# A nanobody against MutT, residue by residue

A histidine sits on a helix of the target, with two aspartates close by and a loop of tyrosine and proline just beyond it. This surface belongs to DNA mismatch repair protein MutT from Actinomycetota, and the binder facing it is a nanobody. Every structure and every change in binding described here is a computational prediction rather than an experimental observation.

Target sequence: MSRATRRVDYWRDPNAPKPTSRRTSASVFVLDKQGRLLLLRRVDNDLWTIPTGGVKKGETVSQAGVRECHEETGITVEAVGLVGVFSTPEHVIAYYHGDRLDEVRQPINICFRARMVGGVITPQASEASEVRWVDPRDLDHYPIHPALRARIDHGLNSRTPYFA

Starting nanobody: EVQLVESGGGLVQPGGSLRLSCAASGFPGFEFFAIGWVRRAPGKGEELVAYIRPFNGKTWYADSVKGRFTISADISKNTAYLQMNSLRVEDTAVYYCARLGPGRGGLGTPDYWGQGTLVTVSS

The two are predicted to dock like this:
Amino acid sequence: MSRATRRVDYWRDPNAPKPTSRRTSASVFVLDKQGRLLLLRRVDNDLWTIPTGGVKKGETVSQAGVRECHEETGITVEAVGLVGVFSTPEHVIAYYHGDRLDEVRQPINICFRARMVGGVITPQASEASEVRWVDPRDLDHYPIHPALRARIDHGLNSRTPYFA
Amino acid sequence: EVQLVESGGGLVQPGGSLRLSCAASGFPGFEFFAIGWVRRAPGKGEELVAYIRPFNGKTWYADSVKGRFTISADISKNTAYLQMNSLRVEDTAVYYCARLGPGRGGLGTPDYWGQGTLVTVSS
Repeated sequence: MSRATRRVDYWRDPNAPKPTSRRTSASVFVLDKQGRLLLLRRVDNDLWTIPTGGVKKGETVSQAGVRECHEETGITVEAVGLVGVFSTPEHVIAYYHGDRLDEVRQPINICFRARMVGGVITPQASEASEVRWVDPRDLDHYPIHPALRARIDHGLNSRTPYFA
Repeated sequence: EVQLVESGGGLVQPGGSLRLSCAASGFPGFEFFAIGWVRRAPGKGEELVAYIRPFNGKTWYADSVKGRFTISADISKNTAYLQMNSLRVEDTAVYYCARLGPGRGGLGTPDYWGQGTLVTVSS
């Protein structure tokens, strides 16, 4: 468990630090029966996102997405498709431990379309201050990083996976 | 420690103008939040006046101020502005800068707000 870790997202910023890594992450785009989207509010920056995390040893990328969703939100899902692969170098994430820059990551995110199969909302307090089922018509009320909003919009508006 | 610091309030005659400023600090990603103004007049509850999301320039105005007030932002200064023209006596209120969070079922409610600045419109 990382202490004092904080994250700074850079988007199309010529002053962004150069990436030191490219890391695979998995995310899940989950709609409930009423068409509401599962979102969480991050504790580190108060921005909202879909459940997302890194891939651990011994798991597939879809297993990582399912695991991270349960860990962060309490919701159990089944991956049923692909929203897309999102890997633009215009999005880099600096991770700090205290004042020390540990990593500048260019994410390679594989975003799955998923279906809720169980669980109850139980935010992981160290990562999420709130978890909600959000009506997509209300998304403009949420502060969402544009790189992540692109993933959500594609999941809402297209049945064909995005790739780049 | 989120801080929102308002300035620019004062006394003005009907038909006059004022410009309010809100300097934001203490949080990353200013441009991604809805930043706006809530006002409280004597004997009234809070009224959301206007907001902007600086990243994409999207704005919203209460019907009571449309055409008279203009909200804007300068991302490089983490500052939002409310230009208030054609002021009326009913615009008299304490104006609070607010960082708006998502509320249930619609427009956001303040996550944070400042101490307020008084605007008095009187002859």

Numbering runs sequentially along each chain, with no antibody scheme. The histidine is target H141, which at the start forms a hydrogen bond with the backbone of the nanobody's G106, in CDR3. From CDR1, F32 and F33 lie against target L47 and its neighbours, while R53 and K58 of CDR2 meet target D140. Each step mutates the current lead, the best nanobody so far.

## The CDR3 backbone and the CDR1 rings

Step 1 makes P102->W + G106->L, and the variant is predicted to bind far worse. In CDR3, P102 rests against target W48 and Y142, and its backbone hydrogen-bonds to target R132. Tryptophan keeps that packing and extends it to target R41 and R132, but the hydrogen bond goes. L106 likewise loses the bond to target H141 and only grazes R132. Proline and glycine have unusual backbone preferences, so loop shape may matter more here than added bulk.

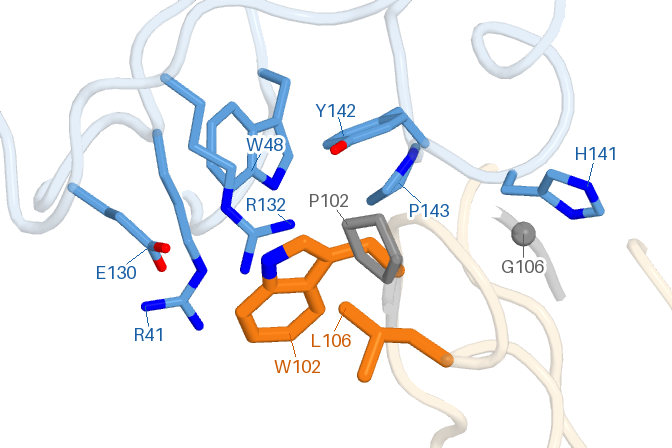
P102->W + G106->L, with old side chains in gray, new ones in orange, and target residues including W48, R132, H141 and Y142 in blue. Dashes in these pictures mark polar contacts in a single prediction; the text goes by what most predictions agree on, which may be fewer bonds.

In step 2, F33->I + Y51->D, predicted affinity decreases sharply. The nanobody's F33 lies across target D46, L47 and P143, whereas Y51 in CDR2 only brushes target H141. The variant cannot be placed reliably on the target, so its contacts are unknown. A branched isoleucine may be a poor substitute for a flat ring, though the new charge could also contribute.

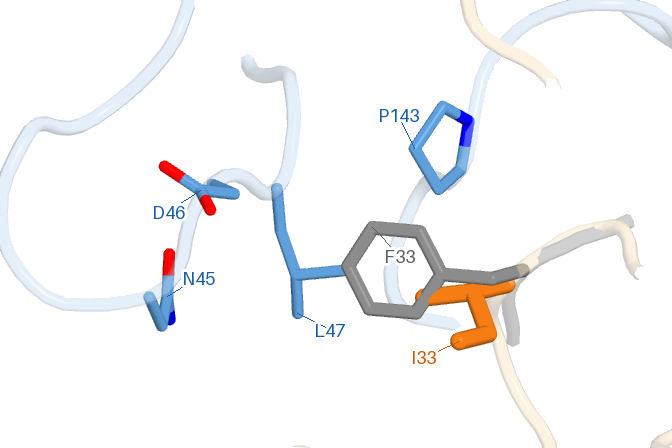
F33->I, laid onto the earlier design's pose, beside target D46, L47 and P143.

Step 3 combines F32->L + F33->I + G106->L and is expected to give a much weaker binder. In the current lead, F32 covers target L47, H145 and P146. The mutations remove both that ring and its neighbour, along with the glycine bonded to target H141. No dependable binding geometry emerges, which leaves the share of each mutation open.

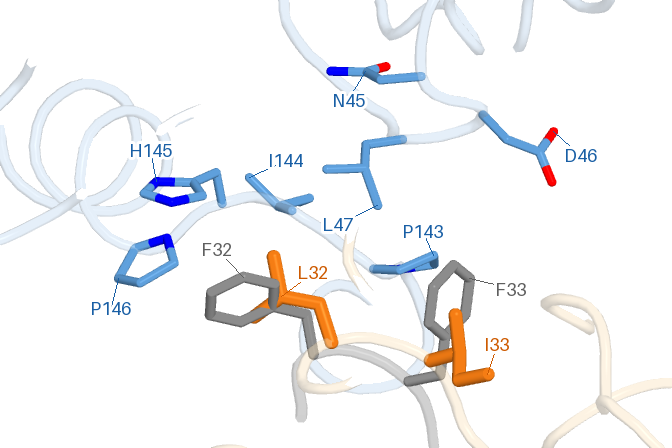
F32->L + F33->I among target D46, L47, P143, H145 and P146.

With F32->W + F33->V in step 4, predicted binding is again greatly reduced. The two phenylalanines share target L47, and enlarging one while shrinking the other leaves the nanobody's placement uncertain. A plausible reading is that each ring fits its own patch, so volume cannot simply be moved between them.

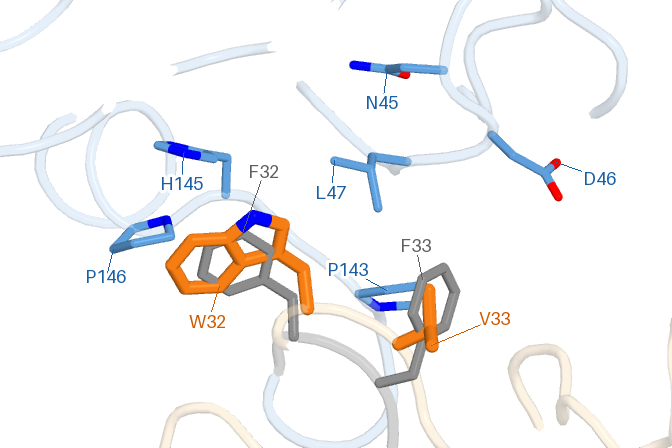
F32->W + F33->V with target L47, P143, H145 and P146.

Step 5, F33->I + P102->N, is predicted to bind much worse. It replaces both the ring on target L47 and P143 and the proline on target W48 and Y142, and the resulting complex is too uncertain to read. Losing F33 is a recurring theme, but it always comes with another mutation, so its importance remains an inference.

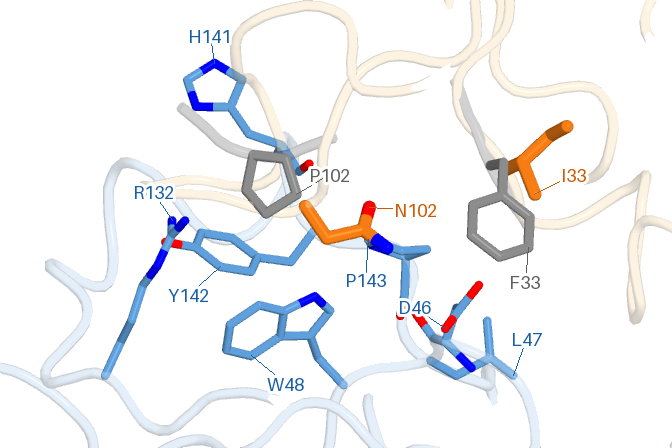
F33->I + P102->N, superimposed on the earlier pose, with target L47, W48, Y142 and P143.

## CDR2 and the charged edges of the site

Step 6 introduces Y51->R + R53->E, and predicted affinity decreases. The nanobody's R53 donates a hydrogen bond to the backbone of target D140. Glutamate cannot do this and finds no lasting partner, while R51 only skims D140. The salt bridge from K58 to target D140 and the bond from P102 to target R132 also disappear. An acid probably sits badly so near the target's aspartate.

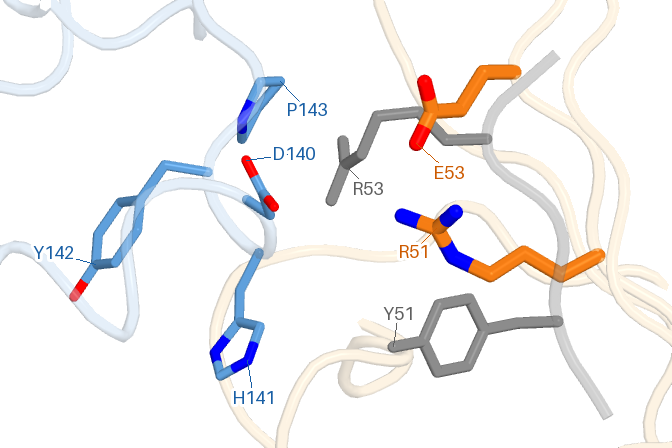
Y51->R + R53->E near target D140 and H141.

Step 7 brings R53->Y + P102->Q + L107->G, and the result is expected to be a far weaker binder. L107 of CDR3 has only a glancing contact with target H141, but R53 and P102 hold hydrogen bonds to target D140 and R132, respectively. That makes them the likelier causes, although there is no trustworthy model of the new complex.

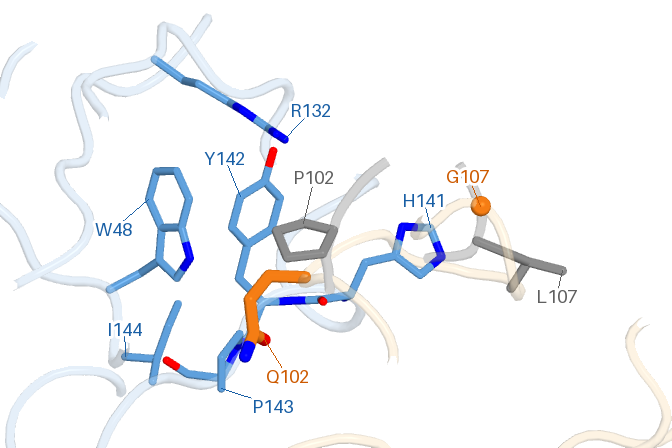
P102->Q + L107->G, laid onto the earlier pose, with target W48, R132, H141 and Y142.

For F33->H + D111->W, step 8, predicted binding is strongly reduced. Histidine touches the same target residues as phenylalanine, namely D46, L47 and P143. In CDR3, W111 leans on target R41, which the aspartate hardly reaches, and P102 loses its bond to target R132. These contacts scarcely explain so large a drop, though a smaller, more polar ring may cover the hydrophobic patch less well.

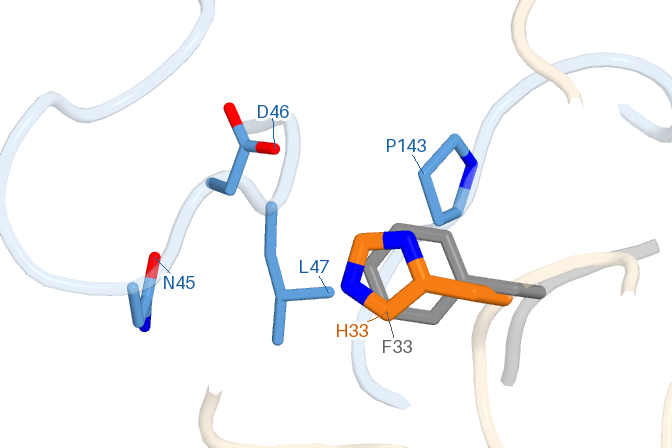
F33->H against target D46, L47 and P143.

Step 9 makes G105->D + D111->E, and the variant is predicted to bind better. G105 only grazes target D138, whereas D105 forms a salt bridge with target R132. E111, one methylene longer than aspartate, now bridges to target R41. Elsewhere, the G103 backbone bonds to that of target H141, R104 settles on target D138 and F32 reaches target P143, while P102 gives up its bond to R132. Pairing acids with the target's arginines is the likely benefit, though neither mutation is tested alone. Both pass into the current lead.

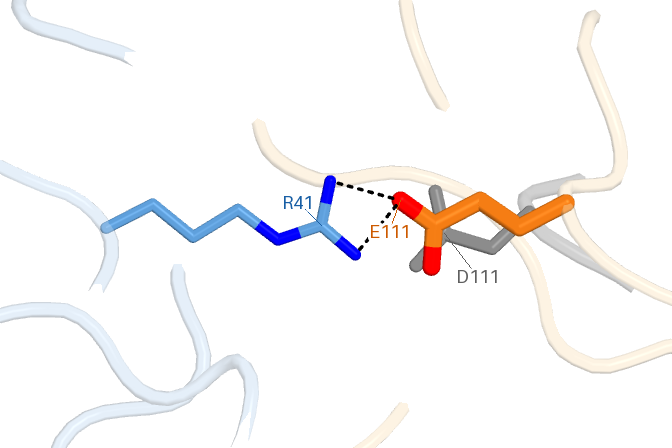
D111->E and target R41.

## The loops around target H141

In step 10, G103->H + R104->Q, predicted binding is reduced. H103 lacks the glycine's backbone bond to target H141. R104 lies against target D138 and H141 and pairs with the aspartate's charge, while neutral glutamine hardly meets D138. The bridge from D105 to target R132 and the contact of F32 with target P143 go too, suggesting a disturbance beyond the mutated pair.

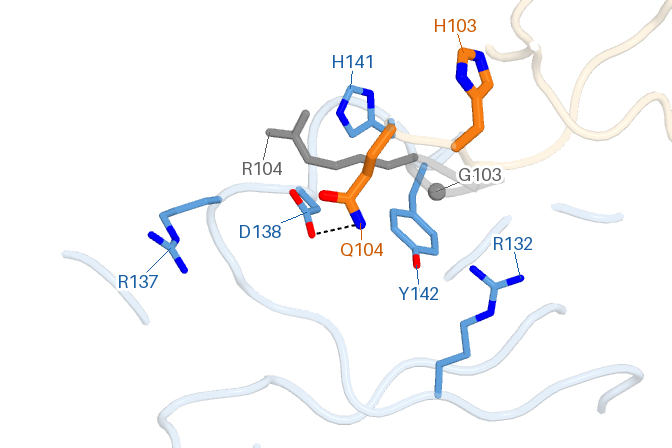
G103->H + R104->Q beside target R132, D138 and H141.

Step 11 is R99->S + P102->T + R104->Q, and predicted affinity decreases steeply. These CDR3 mutations remove the arginines that bridge to target D46 and D138, plus the proline on target W48 and Y142. The variant has no well-defined placement, and lost charge pairing and a looser loop are both plausible causes.

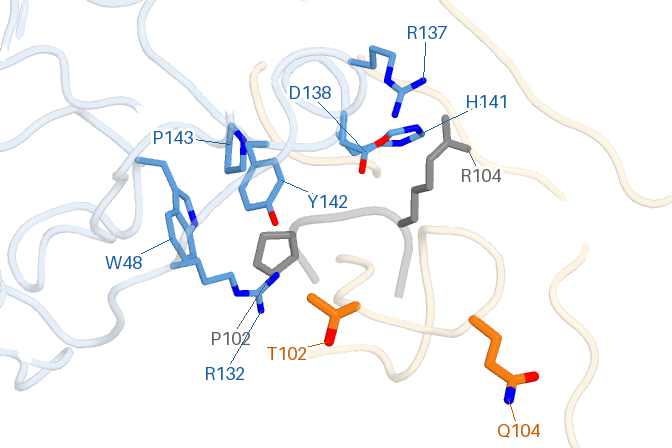
P102->T + R104->Q, overlaid on the earlier pose, with target W48, D138, H141 and Y142.

Step 12, R53->T + F55->V, is expected to yield a weaker binder. In the current lead, R53 bonds to the backbones of target D140 and H141 and lies along the histidine, while F55 covers target P146. Threonine makes no persistent contact and valine only just reaches the proline, so both CDR2 replacements seem too short. The nanobody also loses the contacts of P28, F32 and G103 with target N45, P143 and H141, respectively.

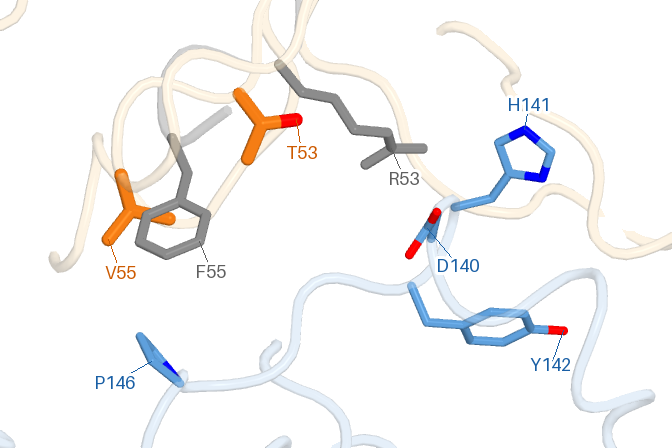
R53->T + F55->V with target D140, H141 and P146.

With G103->M + E111->Y, step 13 is predicted to bind far worse. Tyrosine cannot supply the glutamate's salt bridge to target R41, and methionine may restrict the backbone where G103 bonds to target H141. Either could matter, but the modelled complex is too unreliable to say.

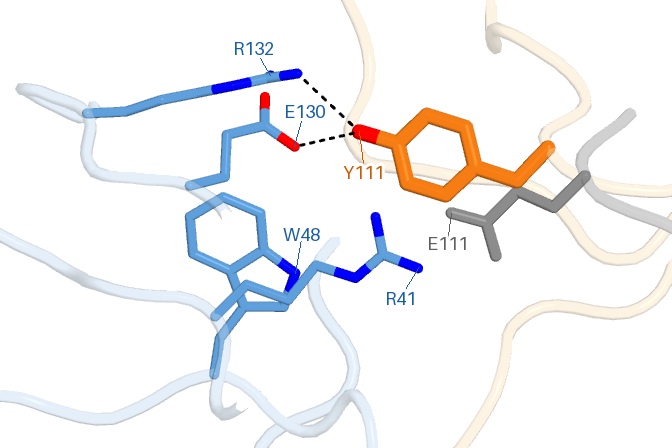
E111->Y near target R41, W48, E130 and R132.

Step 14 pairs F55->Y + G108->L, and predicted affinity increases. Tyrosine sits on target P146 as phenylalanine does. In CDR3, L108 now rests against target H141, where the glycine has no stable contact. The backbone bonds from P102 to target R132 and from G106 to target H141 return, and P102 also touches the histidine. In exchange, G103 loses its bond to H141, and F32 and R104 no longer pack against target P143 and D138. Added hydrophobic cover on the histidine is an attractive explanation, though the tyrosine may contribute. Both mutations join the current lead.

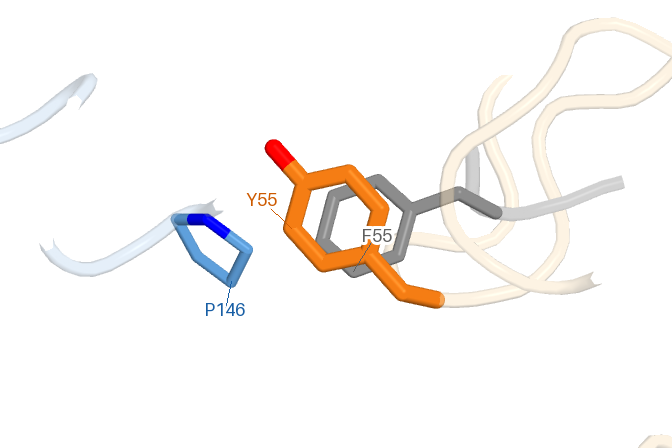
F55->Y at target P146.

In step 15, Y55->F + P102->I, predicted binding is greatly reduced. F55 still covers target P146. I102 keeps the bond to target R132 and the packing on H141 and Y142, but leaves target W48, and L108 comes off the histidine. New contacts from R53 to target H141 and from R104 to target E130 do not compensate. Since earlier leads carry F55, suspicion falls on losing the proline, whose ring may hold CDR3 in shape.

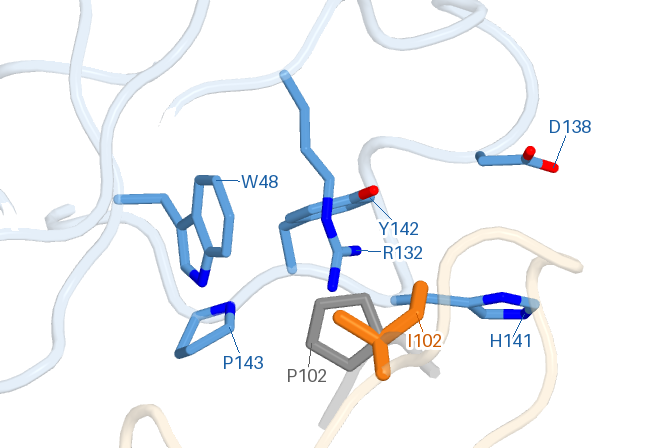
P102->I among target W48, R132, H141 and Y142.

Step 16 makes A34->F + N56->D + G101->A, and the variant is expected to be a stronger binder. In CDR1, F34 reaches target H141, which alanine does not. Position 56 has no consistent target contact before or after, and A101 gives up the glycine's faint touch on H141. R53 gains a salt bridge to target D140 and R104 gains one to target E130, albeit close to the like charge of target R132. P102 leaves target W48, so that contact appears dispensable. Further enclosure of the histidine and the new charge pairs may explain the gain, and all three mutations are carried forward together.

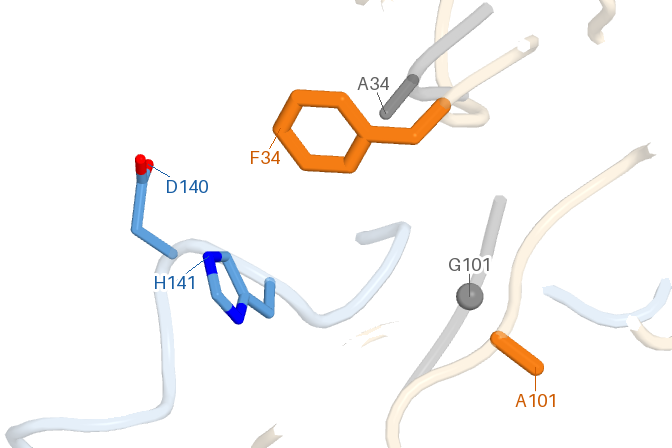
A34->F + G101->A beside target D140 and H141.

## The salt bridges and the rim

Step 17 introduces K58->F + R99->H, and predicted affinity decreases greatly. K58 and R99 form salt bridges with target D140 and D46, and neither replacement keeps a stable hold on the target. R53 also loses its bridge to D140 and P28 leaves target N45, although P102 picks up target P143. R99 lies near the positive charge of target R41, but any relief from removing it seems outweighed by the lost pairings.

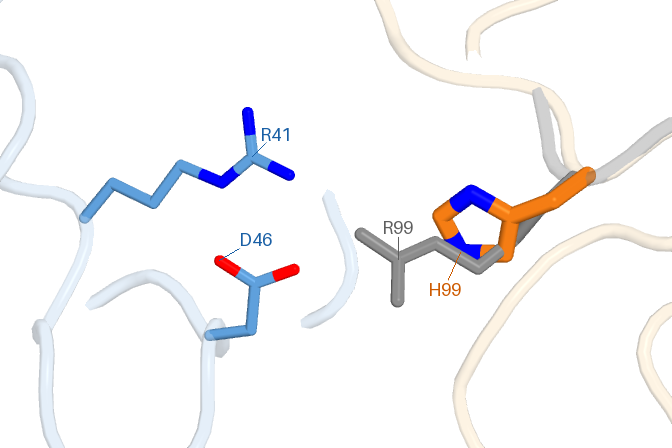
R99->H with target R41 and D46.

After F32->Y + R104->G + L107->D in step 18, predicted binding is essentially unchanged. Tyrosine preserves the ring's contacts with target L47, H145 and P146, and D107 brushes target H141 as lightly as leucine does. G104 gives up the bridge to target E130 and the packing on R132, but also escapes the repulsion from that arginine, so the effects may cancel. The current lead stays as it is.

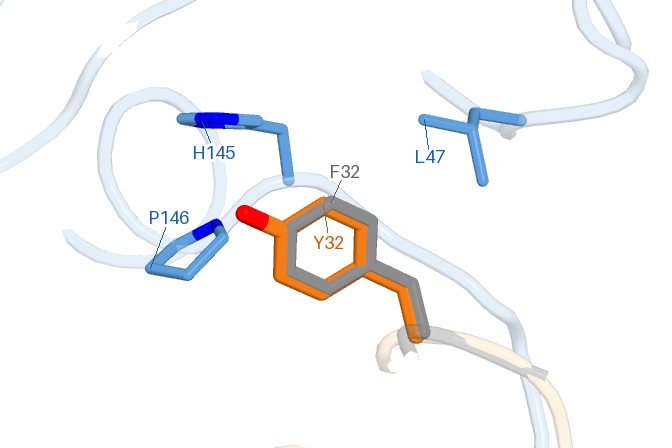
F32->Y against target L47, H145 and P146.

## The whole interface

The best design is the one from step 16, carrying A34->F + F55->Y + N56->D + G101->A + G105->D + G108->L + D111->E. It is predicted to bind far better than the starting nanobody, and its interface is modelled with confidence.

Final nanobody: EVQLVESGGGLVQPGGSLRLSCAASGFPGFEFFFIGWVRRAPGKGEELVAYIRPYDGKTWYADSVKGRFTISADISKNTAYLQMNSLRVEDTAVYYCARLAPGRDGLLTPEYWGQGTLVTVSS

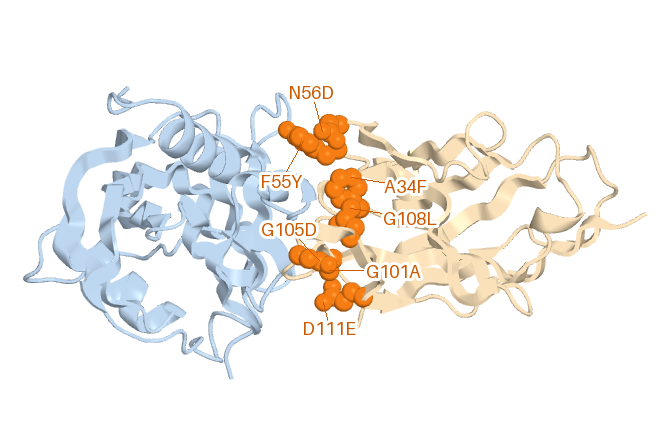
The final complex, with the target in pale blue, the nanobody in pale orange and the side chains that differ from the start as orange spheres.

Because the mutations come in groups, the preferences at single positions are inferred. The predictions favor aromatic rings over the target's L47, P143 and P146: phenylalanine at nanobody position 33, and phenylalanine or tyrosine at 32 and 55. Around target H141 they favor added hydrophobic cover, supplied here by F34 and L108.

Around this core they favor complementary charges, with the nanobody's R53 and K58 facing target D140, R99 facing target D46, and E111 reaching target R41. The acid at 105 is less certain, since its salt bridge is absent from the final complex, and positions 104 and 107 appear tolerant in the final design.

In CDR3, the predictions favor keeping P102, G103 and G106, whose backbones bond to target R132 and H141. The changes to avoid are replacing those loop residues, swapping the interface rings for aliphatic or smaller polar side chains, and removing or reversing the positive charges that face target D46 and D140.